Designing a minibinder for an HPt domain-containing protein

The starting design is a 94-residue helical minibinder, modelled against an HPt domain-containing protein from Eggerthellales. All structures and binding effects here come from computation rather than measurement.

Target sequence: MANQVPSEVVETLYQIAGGDYAGVIGRLRTNERIAKFVTMFADDASYATLIDNMAAENWDEAFRAAHTLKGTARDMGFIDLSDRASEVTEALRASDTARAKELLPTVENAYKQVADAIAMFR

Starting binder sequence: MIKEIVEKIYELYEERKISFEEAYKLGLDLFAVDEELLEAYKKFMKGEDGGGELYKALVKVLKERGENVDDAYKIVWTVMKFRNSEENLEEILQ

Computed backbone of the complex, before any changes:
Amino acid sequence: MANQVPSEVVETLYQIAGGDYAGVIGRLRTNERIAKFVTMFADDASYATLIDNMAAENWDEAFRAAHTLKGTARDMGFIDLSDRASEVTEALRASDTARAKELLPTVENAYKQVADAIAMFR
Amino acid sequence: MIKEIVEKIYELYEERKISFEEAYKLGLDLFAVDEELLEAYKKFMKGEDGGGELYKALVKVLKERGENVDDAYKIVWTVMKFRNSEENLEEILQ
Repeated sequence: MANQVPSEVVETLYQIAGGDYAGVIGRLRTNERIAKFVTMFADDASYATLIDNMAAENWDEAFRAAHTLKGTARDMGFIDLSDRASEVTEALRASDTARAKELLPTVENAYKQVADAIAMFR
Repeated sequence: MIKEIVEKIYELYEERKISFEEAYKLGLDLFAVDEELLEAYKKFMKGEDGGGELYKALVKVLKERGENVDDAYKIVWTVMKFRNSEENLEEILQ
């Protein structure tokens, strides 16, 4: 209840986040549902799990977190974030951990854009 | 509570105590309490529904059971994370 994104701001939120509003409304059908899932996305542990496991060099767990983040970001229409997470996912699949570390800041930047947009309206 | 069972299945899967296939089968057993909900779950896991049908079916079942209908969005989110955690999804769901 506290910190719930209001349904009335969802379209503006997606403009600020640079997200694909048309895609997400097509999948979830209403701004009310989108607002609830955007709030759940902001509270989701996948991003923090990716960051923590990359720092700890736990590559299997980092891969799972990156893959999950890619999928949830795609489902929520956060296309740039999903694409950046996919690049890390593929680097880890190839066991190219140096490349994954090099790419991680791009995920961080894309996540910040989304997280800042959500925080603006909570 | 349906939400609590879903969250426990996902927790066991995340802790690697059960496989994706085992978690999926437990979900099938759980959602078989209602034919429409079971079919919506299968469609969602196959990518044939973006979440709208699953949400509606969950609200219906939660109301019938006297459970908090707001649990529906938490359940959909948990199932969405589960679906997105496996890259060989199509092969497994056959």

The binder rests mainly on its fifth helix. Its Y73, V76 and W77 lie against a largely hydrophobic target surface around F37 and M40. Binder D70, K81 and R83 form salt bridges with target K36, D44 and D75, respectively, and binder N84 hydrogen-bonds to target H67, G71 and D75. Elsewhere, binder Y55 leans on target R33, while the loop residues R16 and E87 pair with target E61 and R93.

Each mutant carries one replacement in the binder and is compared with the running best, which begins as the starting design.

Problem. What is the effect of S85N, in helix 5?

Solution. The mutant is a poorer predicted binder and is set aside. Serine only grazes target H67 and T68, whereas asparagine hydrogen-bonds to target R64 and T68. The new bonds do not explain the decline, though the larger side chain may be awkward to accommodate.

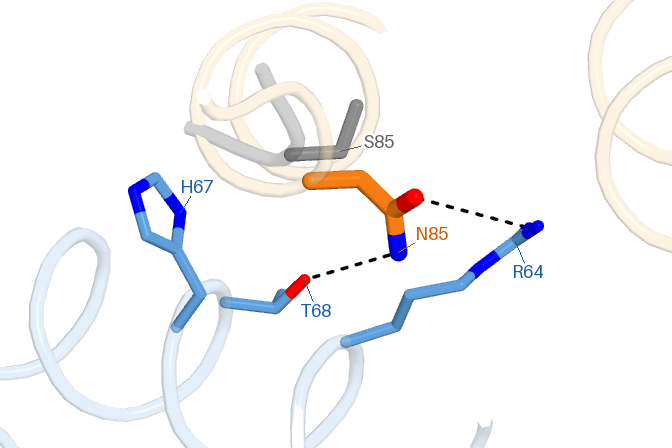
S85N beside target R64, H67 and T68, with the old side chain gray, the new one orange and target residues blue. Each close-up shows one of several predicted models, with close polar atoms joined by dashes; a bond that most other predictions lack is treated as absent in the text.

Problem. How does the loop replacement E86Y fare?

Solution. Predicted binding is about the same, so E86 stays. Glutamate and tyrosine both just brush target H67. With so little contact, trading a charge for a ring seems to matter little.

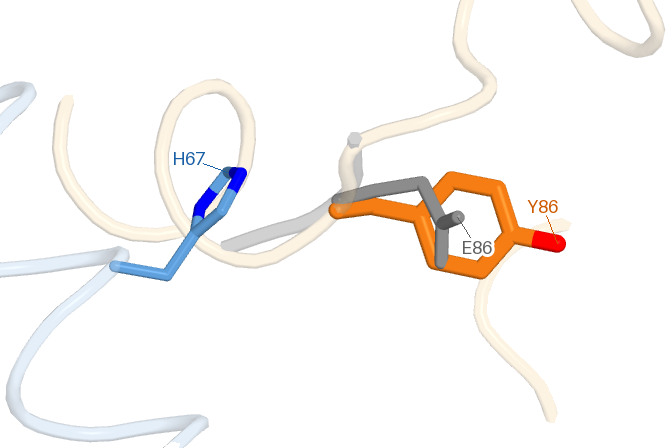
E86Y near target H67.

Problem. What follows from W77F, in the middle of helix 5?

Solution. This mutant is predicted to bind about as well, and W77 is retained. Phenylalanine keeps tryptophan's contacts with target F37, M40, F41, D44 and T72, but loses the contact with M76 and the hydrogen bond to D44. Aromatic packing probably matters more here than that bond.

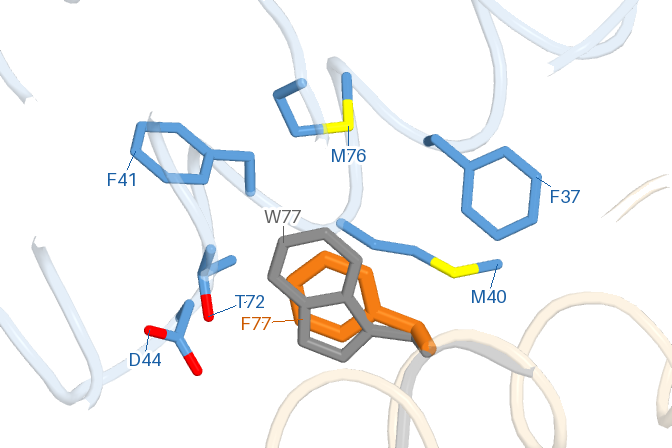
W77F among target F37, M40, F41, D44, T72 and M76.

Problem. E14D shortens an acidic side chain in helix 1. What happens?

Solution. The result is a better predicted binder, and it becomes the running best. Glutamate hardly meets target R64, but aspartate forms a salt bridge with it. The charge is unchanged, so the gain likely comes from where the shorter side chain places its carboxylate.

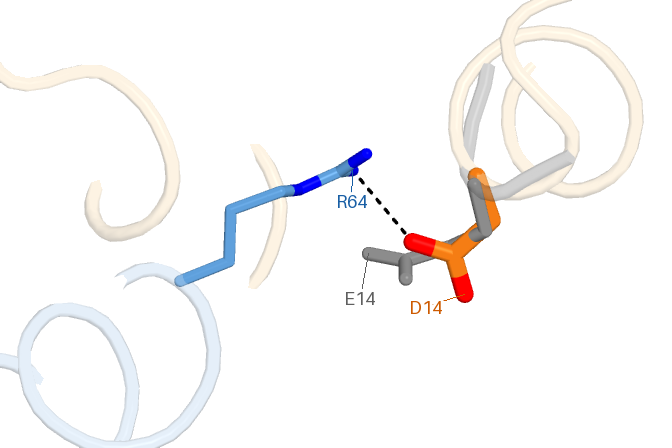
E14D beside target R64.

Problem. How does S85I, in helix 5, compare with the running best?

Solution. It is predicted to bind far worse and is dropped. Isoleucine makes only glancing contact with target R64, H67 and T68, so the contacts offer little explanation. Since both larger residues do worse than serine, space may be limited, and a branched, nonpolar group may suit these polar neighbors especially badly.

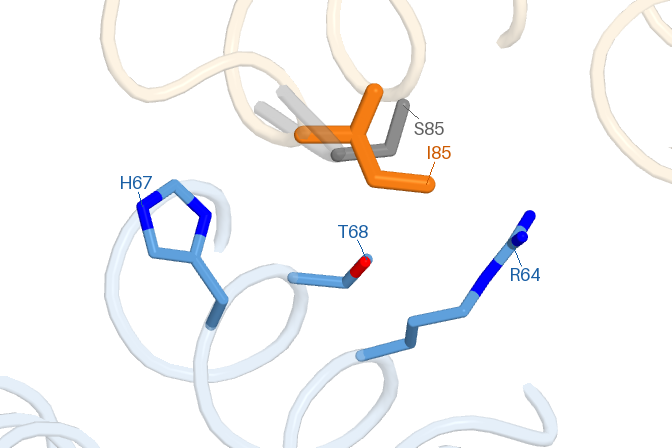
S85I near target R64, H67 and T68.

Problem. What does R83Y do in helix 5?

Solution. It gives a far poorer predicted binder, so R83 remains. Arginine forms a salt bridge with target D75, while tyrosine finds no lasting contact. Binder N84 also loses its hydrogen bond to the backbone of target G71 and gains one to R74. The missing charge pair is the likeliest cause.

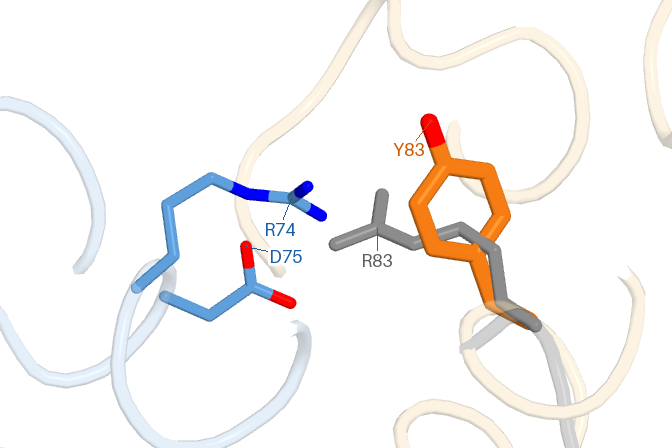
R83Y with target R74 and D75.

Problem. What comes of D14A, in helix 1?

Solution. The mutant is predicted to bind worse, and D14 is kept. Alanine cannot form aspartate's salt bridge with target R64 and has no persistent target contact. Together with E14D, this suggests that a well-placed negative charge, rather than smallness alone, is what helps.

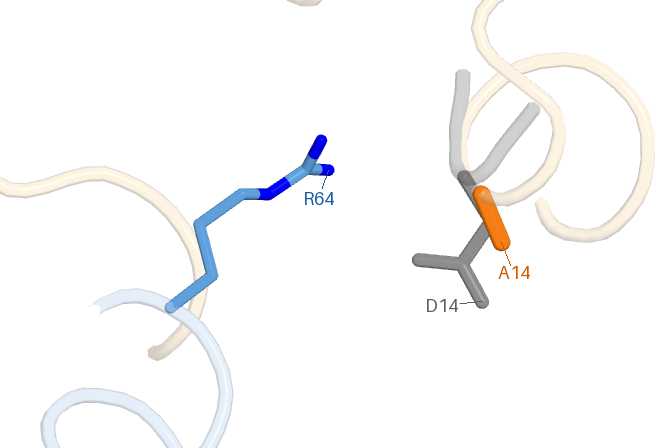
D14A near target R64.

Problem. Y73L puts an aliphatic side chain in place of a ring in helix 5. How does it fare?

Solution. The design is predicted to bind far worse, and the replacement is discarded. In the running best, tyrosine lies against target R33, K36, F37 and M40. Leucine keeps all but R33, and binder W77 also loses touch with target M76. A broad ring may cover this surface, and support neighboring packing, in a way leucine cannot.

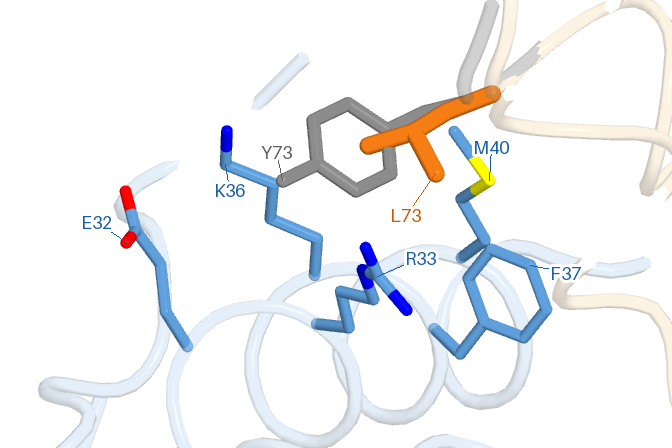
Y73L with target E32, R33, K36, F37 and M40.

Problem. What is the outcome of K56N, in helix 4?

Solution. Predicted binding is essentially unchanged, so K56 stays. Lysine has no stable target contact, whereas asparagine hydrogen-bonds to target R33. Binder G52 also gains a backbone-to-backbone bond with target R27, and binder N84 a bond to target R74. Such bonds may only repay the cost of displacing water.

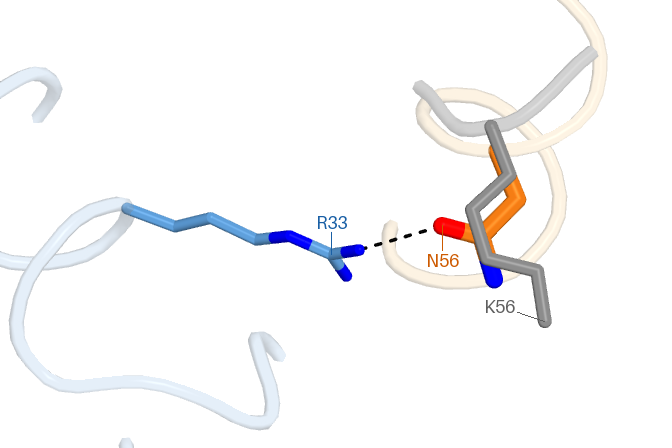
K56N beside target R33.

Problem. How does Y55Q, also in helix 4, perform?

Solution. It comes out about level as a predicted binder and is not adopted. Glutamine rests against target R33, as tyrosine does, and adds a hydrogen bond to it, while binder N84 loses its bond to the backbone of target G71. These changes may offset each other, or both may be minor.

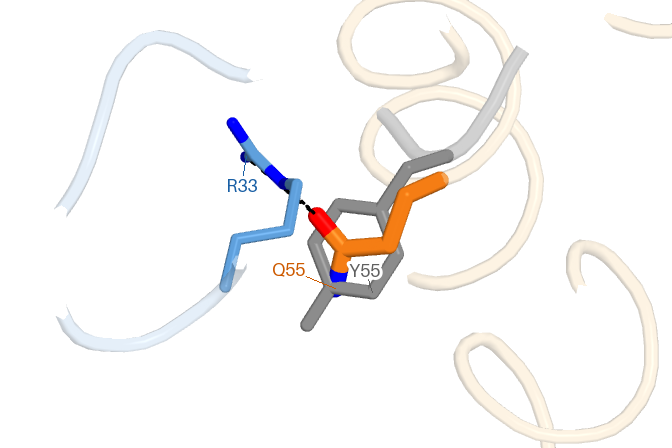
Y55Q beside target R33.

Problem. Y73F removes a hydroxyl group in helix 5. What is the result?

Solution. This is a poorer predicted binder, so Y73 is retained. Phenylalanine touches the same target residues, R33, K36, F37 and M40, leaving the decline unexplained by contacts. Its loss is smaller than leucine's, which suggests that both the ring and the hydroxyl contribute.

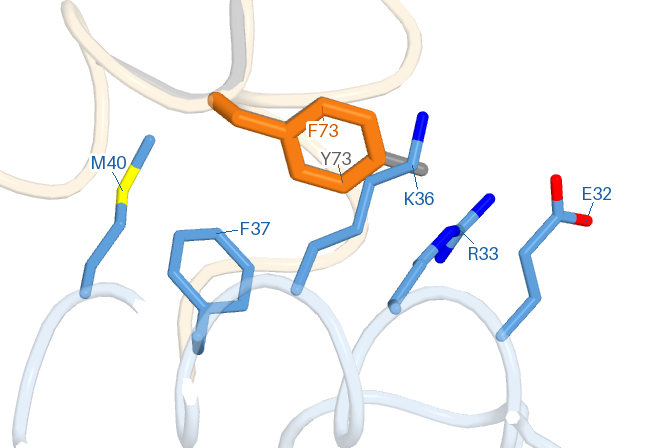
Y73F with target E32, R33, K36, F37 and M40.

Problem. What happens with N84G, in helix 5?

Solution. The mutant is predicted to bind worse and is left behind. Asparagine nestles against target G71 and hydrogen-bonds to its backbone and to target D75. Glycine preserves only the backbone bond to target H67. Losing the side-chain contacts probably accounts for the decline, and glycine may also loosen the helix.

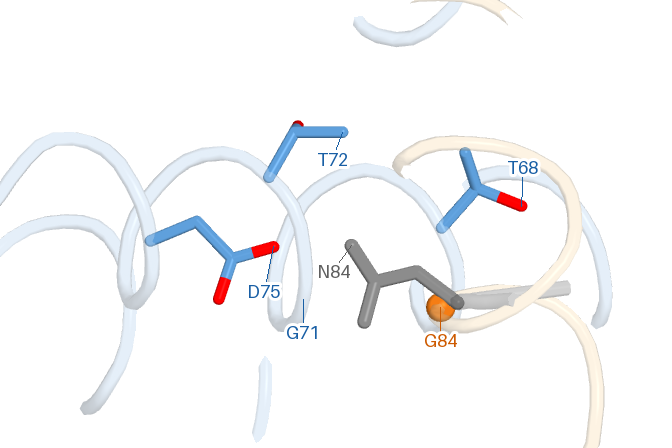
N84G with target T68, G71, T72 and D75.

Problem. And what does N84I do at the same position?

Solution. It also yields a poorer predicted binder, and N84 stays. Isoleucine sits against target G71 and T72 but makes none of asparagine's hydrogen bonds, not even the backbone bond to H67. Nonpolar bulk apparently cannot stand in for them.

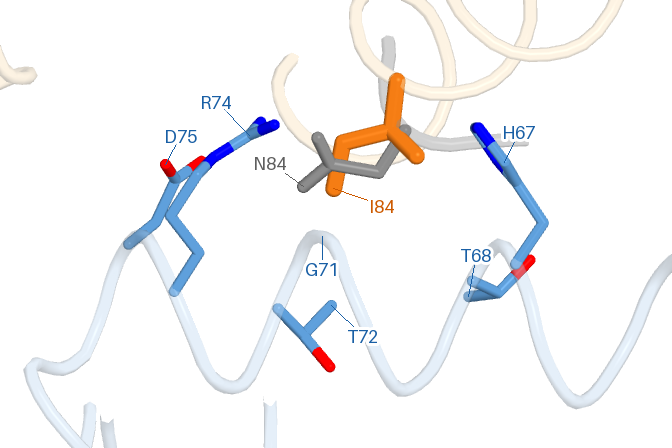
N84I with target H67, T68, G71, T72, R74 and D75.

Problem. N84D swaps the amide for a carboxylate of similar shape. How does it compare?

Solution. It is predicted to bind far worse, so it is not kept. Aspartate still touches target G71 and keeps the backbone bond to H67. It gains a bond to the T72 backbone and a salt bridge with R74, while binder R16 settles against target R64. However, it loses the hydrogen bonds to G71 and D75 and puts a negative charge close to D75. That repulsion may explain why it does worse than the neutral replacements.

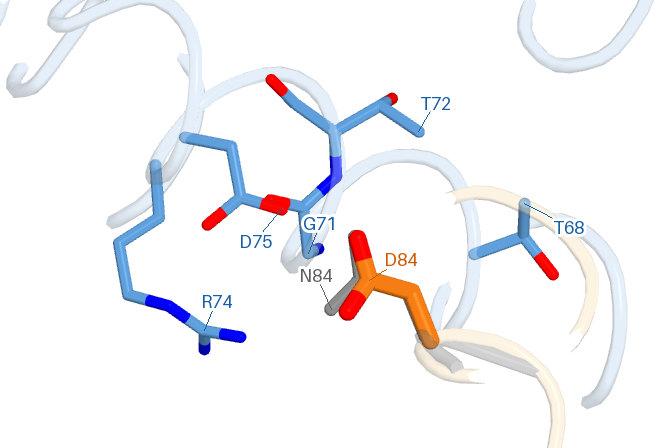
N84D with target T68, G71, T72, R74 and D75.

Problem. What is the effect of G52D, in helix 4?

Solution. The mutant is predicted to bind better and becomes the running best, with D14 carried along. Glycine only skims target R27 and R33, whereas aspartate lies against R29 and forms a salt bridge with R33. Binder R16 also makes contact with target R64. A negative charge plausibly suits this arginine-rich stretch.

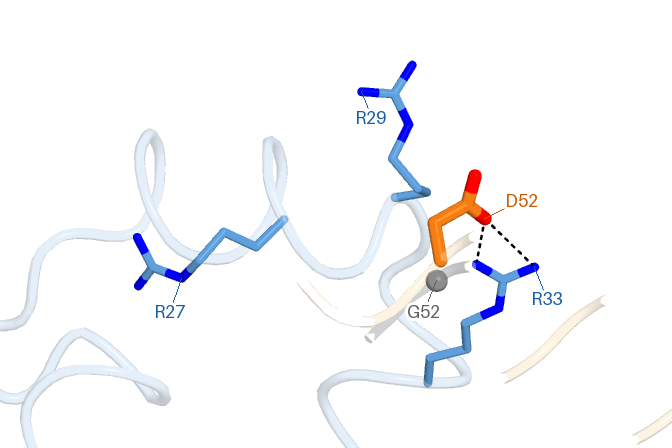
G52D with target R27, R29 and R33.

Problem. What follows from E87P, in the loop after helix 5?

Solution. It produces a better predicted binder and is carried forward. In the running best, glutamate touches target F63 and H67 and forms a salt bridge with R93. Proline keeps the contacts with both rings but gives up the bridge. The contacts alone do not explain the gain; proline may stiffen the loop or offer the rings a better nonpolar surface.

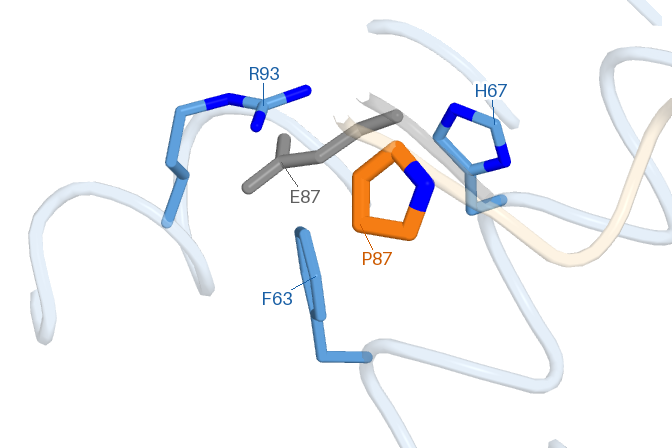
E87P with target F63, H67 and R93.

The overall best design combines E14D, G52D and E87P. It is predicted to bind far better than the starting design, and its interface is modelled with confidence.

Final binder sequence: MIKEIVEKIYELYDERKISFEEAYKLGLDLFAVDEELLEAYKKFMKGEDGGDELYKALVKVLKERGENVDDAYKIVWTVMKFRNSEPNLEEILQ

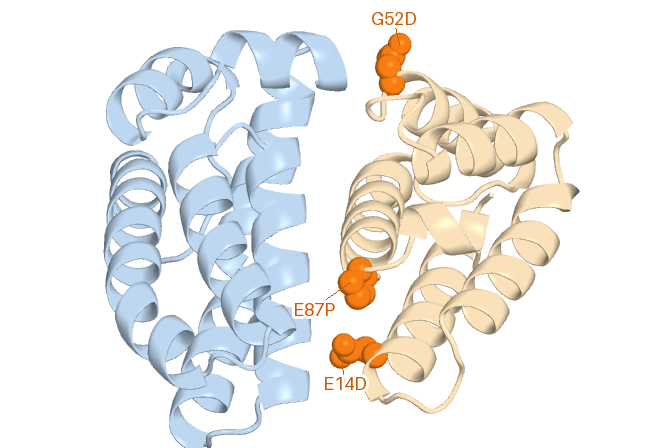
The whole final complex, with the target pale blue, the binder pale orange and the side chains that differ from the start as orange spheres.

The predictions favor a binder whose fifth helix carries the interface, with aromatic residues over the target surface around F37 and M40. Tyrosine is preferred at binder position 73, while tryptophan and phenylalanine serve about equally at 77. Near target D75, they favor arginine at 83 and asparagine, a neutral hydrogen-bonding residue, at 84, followed by a small serine at 85. Binder V76, M80 and K81 also keep contact with the target, but their importance is untested.

Around this core, the predictions favor aspartate at binder position 52, facing target R33, and proline at 87, against target F63 and H67. They also favor aspartate at 14, although its salt bridge with target R64 is not evident in the final model. Binder positions 55, 56 and 86 tolerate the replacements tried.

The changes to avoid, by these predictions, are losing the ring or hydroxyl at 73, giving up the salt bridge at 83, stripping the amide from 84, especially in exchange for a negative charge, and enlarging 85. An extra hydrogen bond or salt bridge does not by itself ensure a better predicted binder.